Mutating a nanobody against ribonuclease VapC

The target was ribonuclease VapC from Actinomycetota: MKVIDASAFIDSVSHGERGPALGLHLEDDLFAPDLLVSEVLAFLRRKLQQGKLTQAEADDLVQRFRRAPIEYLHTWPYAEQIWQWRHTMTAYDATYVALAADLGATLVTSDLRLARAAAGLVPVIAV

The starting nanobody, numbered sequentially along its chain, was: QVKLEESGGGSVQAGGSLRLSCAASGHGVSRLTMGWFRQVPGKEREGVARIVISSGGTWYADSVRDRFTISQDNAKNTVYLQMNSLKLEDTAIYYCTLVTLGLTPPRRLSRVWGQGTQVTVSS

Co-folded model of the target and the binder:
Amino acid sequence: MKVIDASAFIDSVSHGERGPALGLHLEDDLFAPDLLVSEVLAFLRRKLQQGKLTQAEADDLVQRFRRAPIEYLHTWPYAEQIWQWRHTMTAYDATYVALAADLGATLVTSDLRLARAAAGLVPVIAV
Amino acid sequence: QVKLEESGGGSVQAGGSLRLSCAASGHGVSRLTMGWFRQVPGKEREGVARIVISSGGTWYADSVRDRFTISQDNAKNTVYLQMNSLKLEDTAIYYCTLVTLGLTPPRRLSRVWGQGTQVTVSS
């Protein structure tokens, strides 16, 4: 059972070098905070604005994201834990780590800063 | 306690179809994900298909993609696996599975297994 972040989703659906390795780890039950929705869409919007995606490519990725078999969970119960970790990671990162810890799930990410922040707190697969 | 009741297995000729059913029962059940694994004797269980109950998002193993369809009837707490164009290599014990979530932190995900249903495909 895996918690995924925006980097893991985006790289798994991209044709980049990390896609196949992420794809193997994502052949599991997938969980995420609702924050993932905002982070994925904000990322796609930035790439569109920078001219790094066409409109058609961005629209396709949004549809693939909407169909992804991801269970979204509320994270308001983790507010205290997120606050306690404020000195070692961002609130955004702490949201993913707190969810993974609560669920007993492995965090999958291609963001090395999140992977380092989470190390020793939850099982991490860094790709 | 959560229980899974499986049905629909049996024997069929290659190219035929079967439909598996799995009903979840039990009080206070948070049904997050339901699906099937299968096991051939002497091999590990492999995932076949799963559905996220809240969104309807699905996943299929490459070996069954476009031949098998998972669907749900939430009024009956039941999921179905429609297996079409069956092949000899689809012969296995099919296990229904359910992922549940506890009510209080640490909530801990739990996986519940059915007893398994034999599917046999013959030439």

Every structure and outcome here was computed, and nothing about binding was measured.

The first design changed the nanobody from S to G at position 54, in CDR2, and from L to D at position 109, in CDR3. S54 had hydrogen-bonded to the target's E71. L109 had rested against the target's M1, F31 and L103, and shared a backbone hydrogen bond with L103. In the prediction, this design came out behind the starting sequence, our reference. The nanobody could not be placed reliably on the target. A charge in a greasy patch was a plausible cause, though the missing hydroxyl may also have mattered.

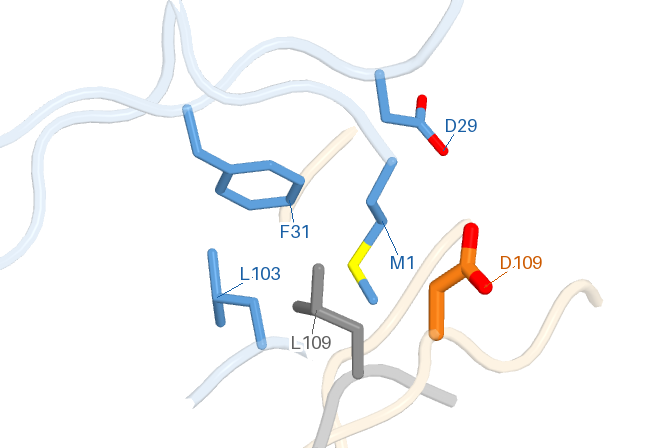
L to D at position 109, with the old side chain gray, the new one orange, and target residues M1, D29, F31 and L103 blue. The close-ups each come from a single predicted structure, whose polar contacts are dashed; the discussion ignores those that don't recur across predictions.

Next came L to F at position 32, in CDR1, with R to K at position 50, in CDR2. L32 had touched the target's E71, while R50 had bonded to the backbone of target D28 and formed a salt bridge with D29. The pair came out about level with the reference and was not kept. F32 added contact with target F31. K50 gave up the salt bridge but bonded to the target backbone at L26, E27 and D28. Elsewhere, the backbone of nanobody R107 lost its bonds to target D102, so gains and losses may have cancelled.

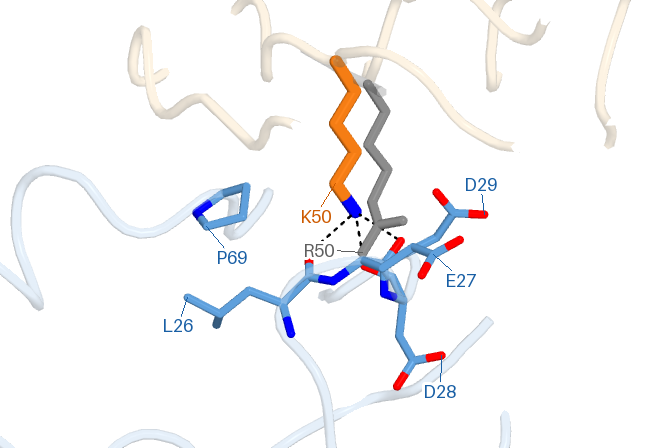
R to K at position 50, beside target residues L26, E27, D28, D29 and P69.

The third design carried R to S at position 107 and S to G at position 110. R107 had hydrogen-bonded to the target's Y78 and held D102 through a salt bridge and backbone bonds, whereas S110 had only grazed target M1. The prediction hardly moved, and the reference stayed. S107 merely brushed the target's D102 and L103, and G110 made no lasting contact. The contacts did not explain why losing so much cost so little.

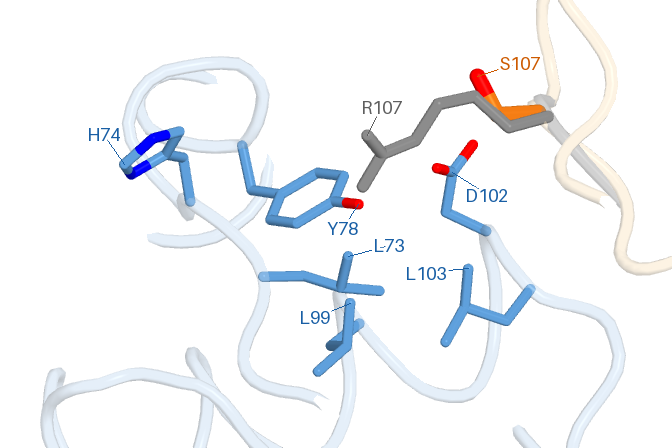
R to S at position 107, near target residues including Y78, D102 and L103.

Then L to D at position 109 was tried alone, replacing the leucine that lay against the target's M1, F31 and L103. It came out behind in the prediction, with no dependable placement. This mutation was therefore enough to do harm without any change at position 54, probably because burying a carboxylate among hydrophobic side chains strips away its water and offers no charged partner in return.

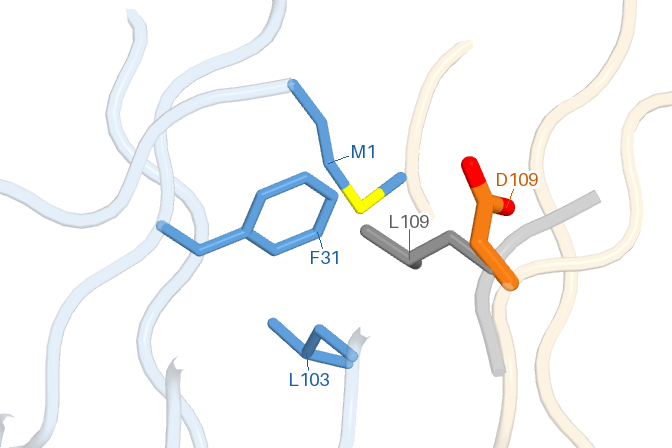
L to D at position 109, facing target residues M1, F31 and L103.

The fifth design combined V to R at position 99 with R to L at position 107. V99 had leaned on the target's M1, and R107 had engaged its Y78 and D102. The prediction put this one behind the reference and left its position on the target uncertain. Since serine had been tolerated at 107, a long, charged arginine beside M1 seemed the likelier culprit, but neither mutation was tested alone.

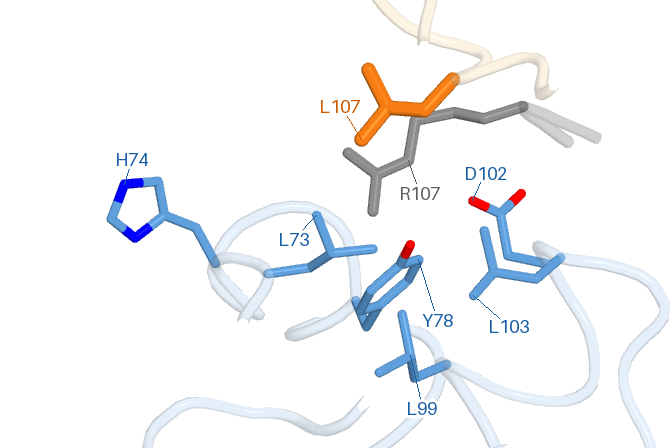
R to L at position 107, with target residues including Y78, D102 and L103.

Another design paired S to G at position 54 with R to W at position 108. S54 had supplied the hydrogen bond to target E71, and R108 had touched target G104 while pairing its backbone with that of D102. This design came out behind, and the model was too uncertain for new contacts to be read. Tryptophan may have been too bulky there, or glycine may have loosened CDR2 as it removed a bond.

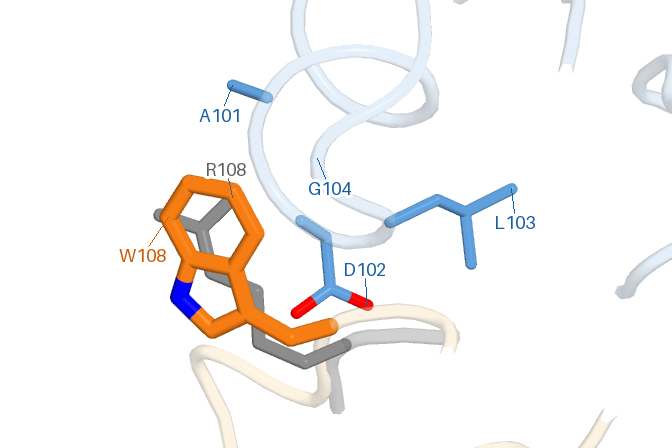
R to W at position 108, alongside target residues A101, D102, L103 and G104.

The seventh design made L to R at position 32 and W to K at position 59. Each old residue had lain against a target glutamate, L32 against E71 and W59 against E27. The result fell far behind in the prediction, with no convincing arrangement of the complex. Putting positive charges near acidic residues was evidently not enough, perhaps because flexible, charged side chains could not replace the lost packing surface.

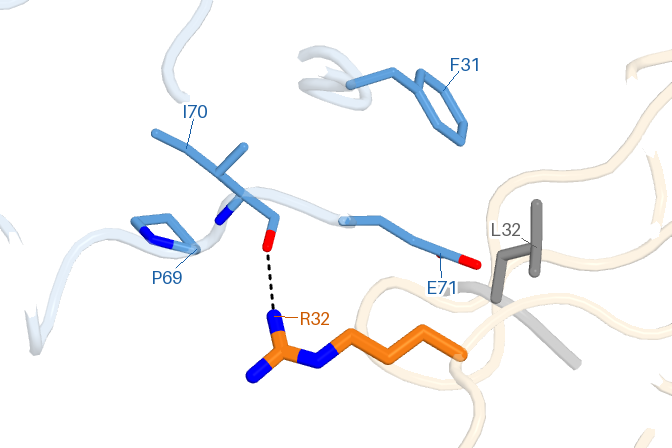
L to R at position 32, near target residues F31, P69, I70 and E71.

The eighth design made L to T at position 32 and G to A at position 57. L32 had contacted the target's E71, and G57, in CDR2, had just skimmed its R67 and P69. This came out ahead in the prediction, and both mutations passed into the new reference. T32 touched target F31 as well as E71, and the methyl group of A57 settled on target P69. A closer fit was the likely reason, although the credit could not be divided.

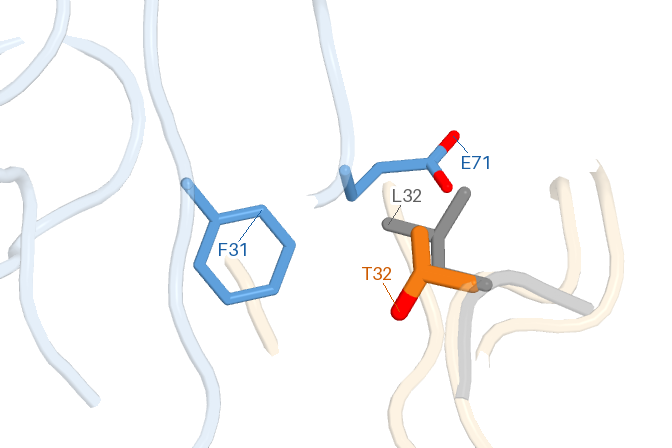
L to T at position 32, beside target residues F31 and E71.

From there came T to V at position 100 and T to S at position 104, two CDR3 sites with no sustained target contact. The design finished roughly even with the reference and was set aside. Neither new residue engaged the target, which probably explained why these mild changes made little difference.

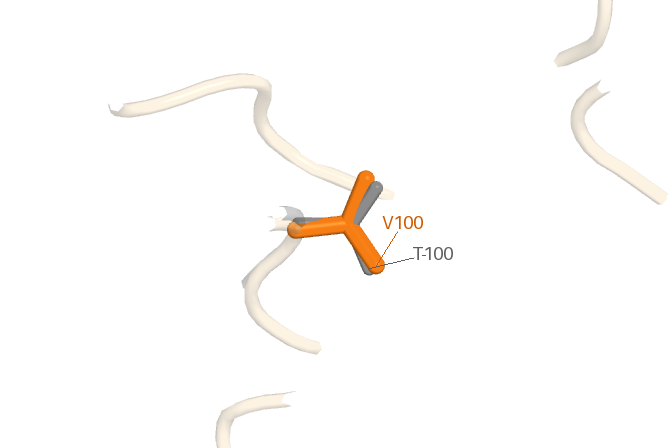
T to V at position 100, with no target residue close enough to be drawn.

The tenth design had one mutation, P to Y at position 105, where the proline had made only glancing contact with target D102. The prediction placed it ahead, and it became the reference. Y105 lay against the target's P77, Y78 and D102, all in helices. Here the gain belonged to a single mutation, most likely because the broad ring covered surface that proline could not reach.

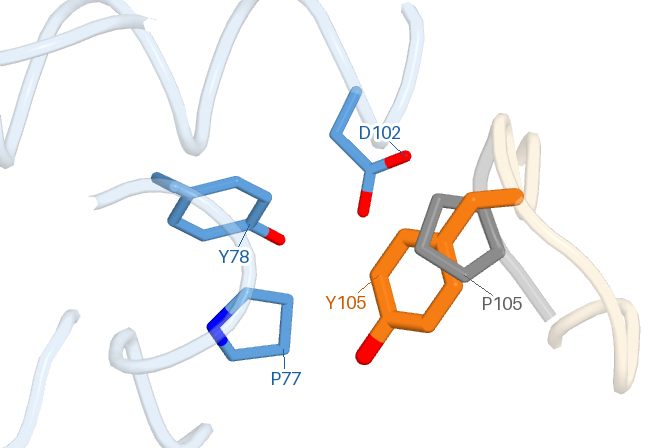
P to Y at position 105, with target residues P77, Y78 and D102.

Next were T to L at position 32, restoring the original residue, and S to R at position 54. In the current reference, T32 had touched target F31, and S54 had kept its bond to target E71. The two designs came out about level, so the reference stood. L32 contacted both F31 and E71, while R54 formed a salt bridge with E71 and bonded to the backbone of target Y72. The cost of ordering a long, exposed arginine may have offset these additions.

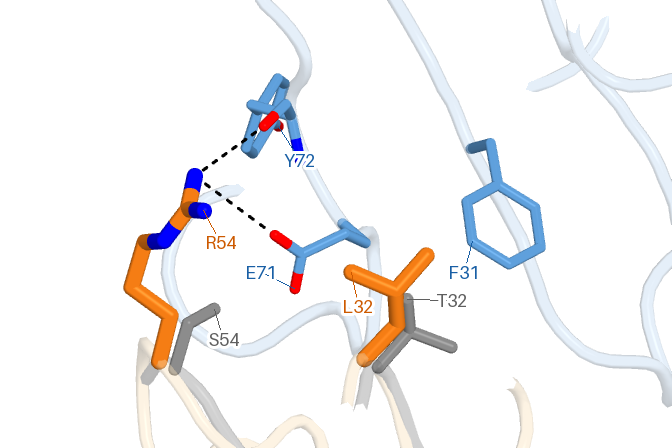
T to L at position 32 and S to R at position 54, near target residues F31, E71 and Y72.

The twelfth design brought L to F at position 101 and S to E at position 110. L101 had sat against the target's L73, and S110 had scarcely reached its M1. It came out behind in the prediction. Yet F101 still met L73 and E110 still grazed M1, so the contacts offered no clear explanation.

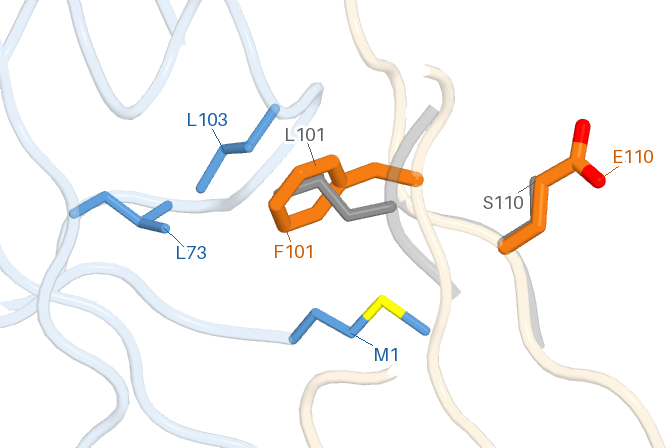
L to F at position 101 and S to E at position 110, with target residues M1, L73 and L103.

Then came Y to N at position 105 with L to F at position 109. Y105 had covered the target's P77, Y78 and D102, and L109 had nestled among its M1, F31 and L103. This pair landed far behind the reference, and no trustworthy placement emerged. Asparagine lacked the ring's surface, and phenylalanine, though hydrophobic, may have been too large for the leucine's site. Either or both could have been responsible.

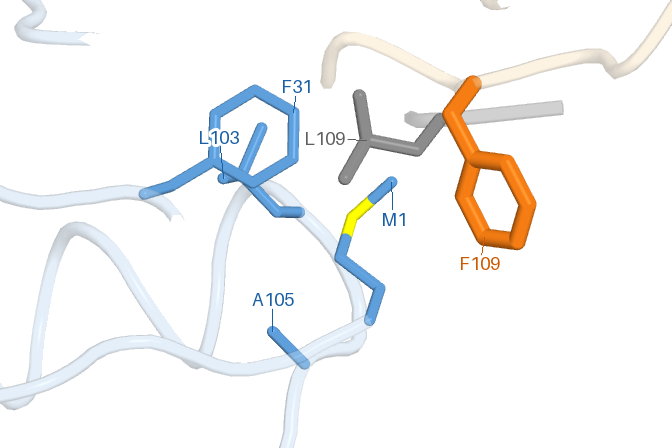
L to F at position 109, among target residues M1, F31, L103 and A105.

The fourteenth design took L to N at position 101 and Y to G at position 105. The leucine had contacted target L73, and the tyrosine the target's P77, Y78 and D102. In the prediction it came out far behind. Neither replacement held any steady contact. Nanobody T32 also left target F31, and nanobody R107 lost its bond to target Y78 while gaining contacts with A101 and G104. Removing two packing side chains seemed to have shifted the wider interface.

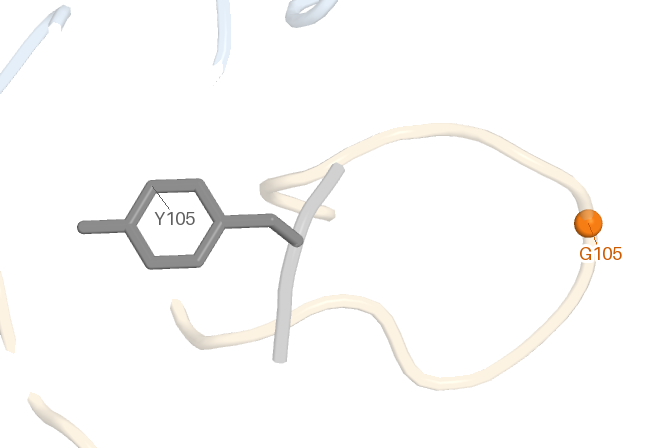
Y to G at position 105, with the old nanobody laid onto the new pose and no target residue close enough to be drawn.

The fifteenth design joined R to K at position 50 with A to N at position 57. R50 had bonded to the backbone of target D28 and paired with the charge of D29, and A57 had rested on target P69. The design came out ahead in the prediction, and both mutations were kept. K50 bonded to the target backbone at L26, E27 and D28, and N57 did so at R66 and A68. Nanobody W59 gained contact with target L26, while nanobody T33 lost a bond to target D29. Lysine had made the same bonds in the second design without a net gain, so the benefit may have come from asparagine or depended on the surrounding mutations.

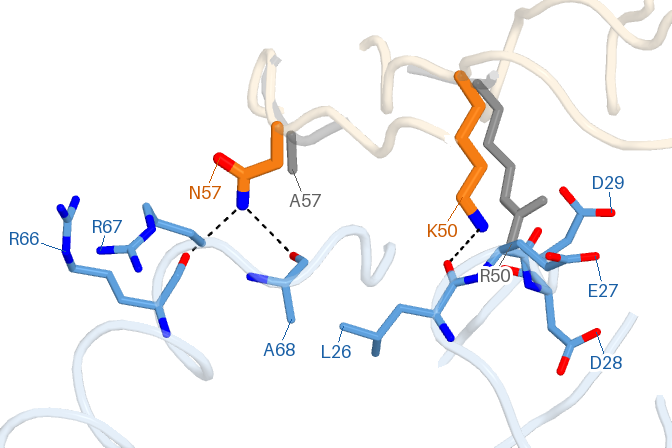
R to K at position 50 and A to N at position 57, with target residues L26 to D29 and R66 to A68.

That design was the best overall, carrying T32, K50, N57 and Y105. It came out far ahead of the start in the prediction, with moderate confidence in its modelled interface. Its sequence was: QVKLEESGGGSVQAGGSLRLSCAASGHGVSRTTMGWFRQVPGKEREGVAKIVISSGNTWYADSVRDRFTISQDNAKNTVYLQMNSLKLEDTAIYYCTLVTLGLTYPRRLSRVWGQGTQVTVSS

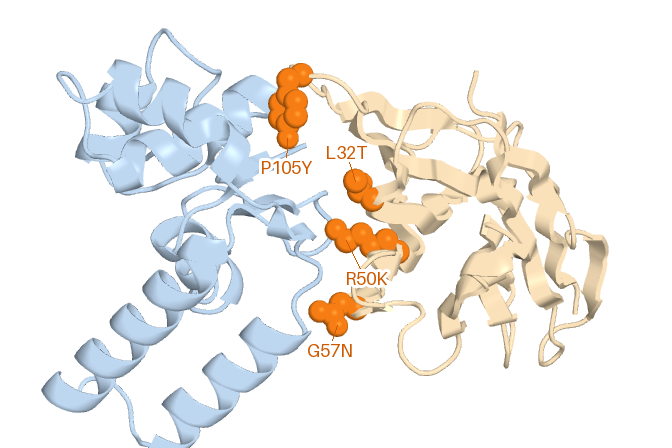
The final complex, with the target pale blue, the nanobody pale orange, and side chains that differ from the start as orange spheres.

So what did this target want from a binder? In CDR3, the predictions favored leucine at 109 against the target's M1, F31 and L103, tyrosine at 105 over its P77 and Y78, and leucine at 101 beside its L73. The nanobody backbone from 107 to 109 bonded to target D102 and L103, although the arginine at 107 appeared replaceable by serine. In CDR2, they favored lysine at 50 together with asparagine at 57, donating hydrogen bonds to the target backbone, with tryptophan at 59 for packing and a polar partner for target E71 at 54. Position 32 accepted several uncharged side chains.

The clearest thing to avoid was aspartate at 109. With less certainty, because the mutations came in pairs, the predictions also argued against shrinking 105, enlarging 109, replacing the leucine at 101, or trading the packing residues at 32, 59 and 99 for positive charges.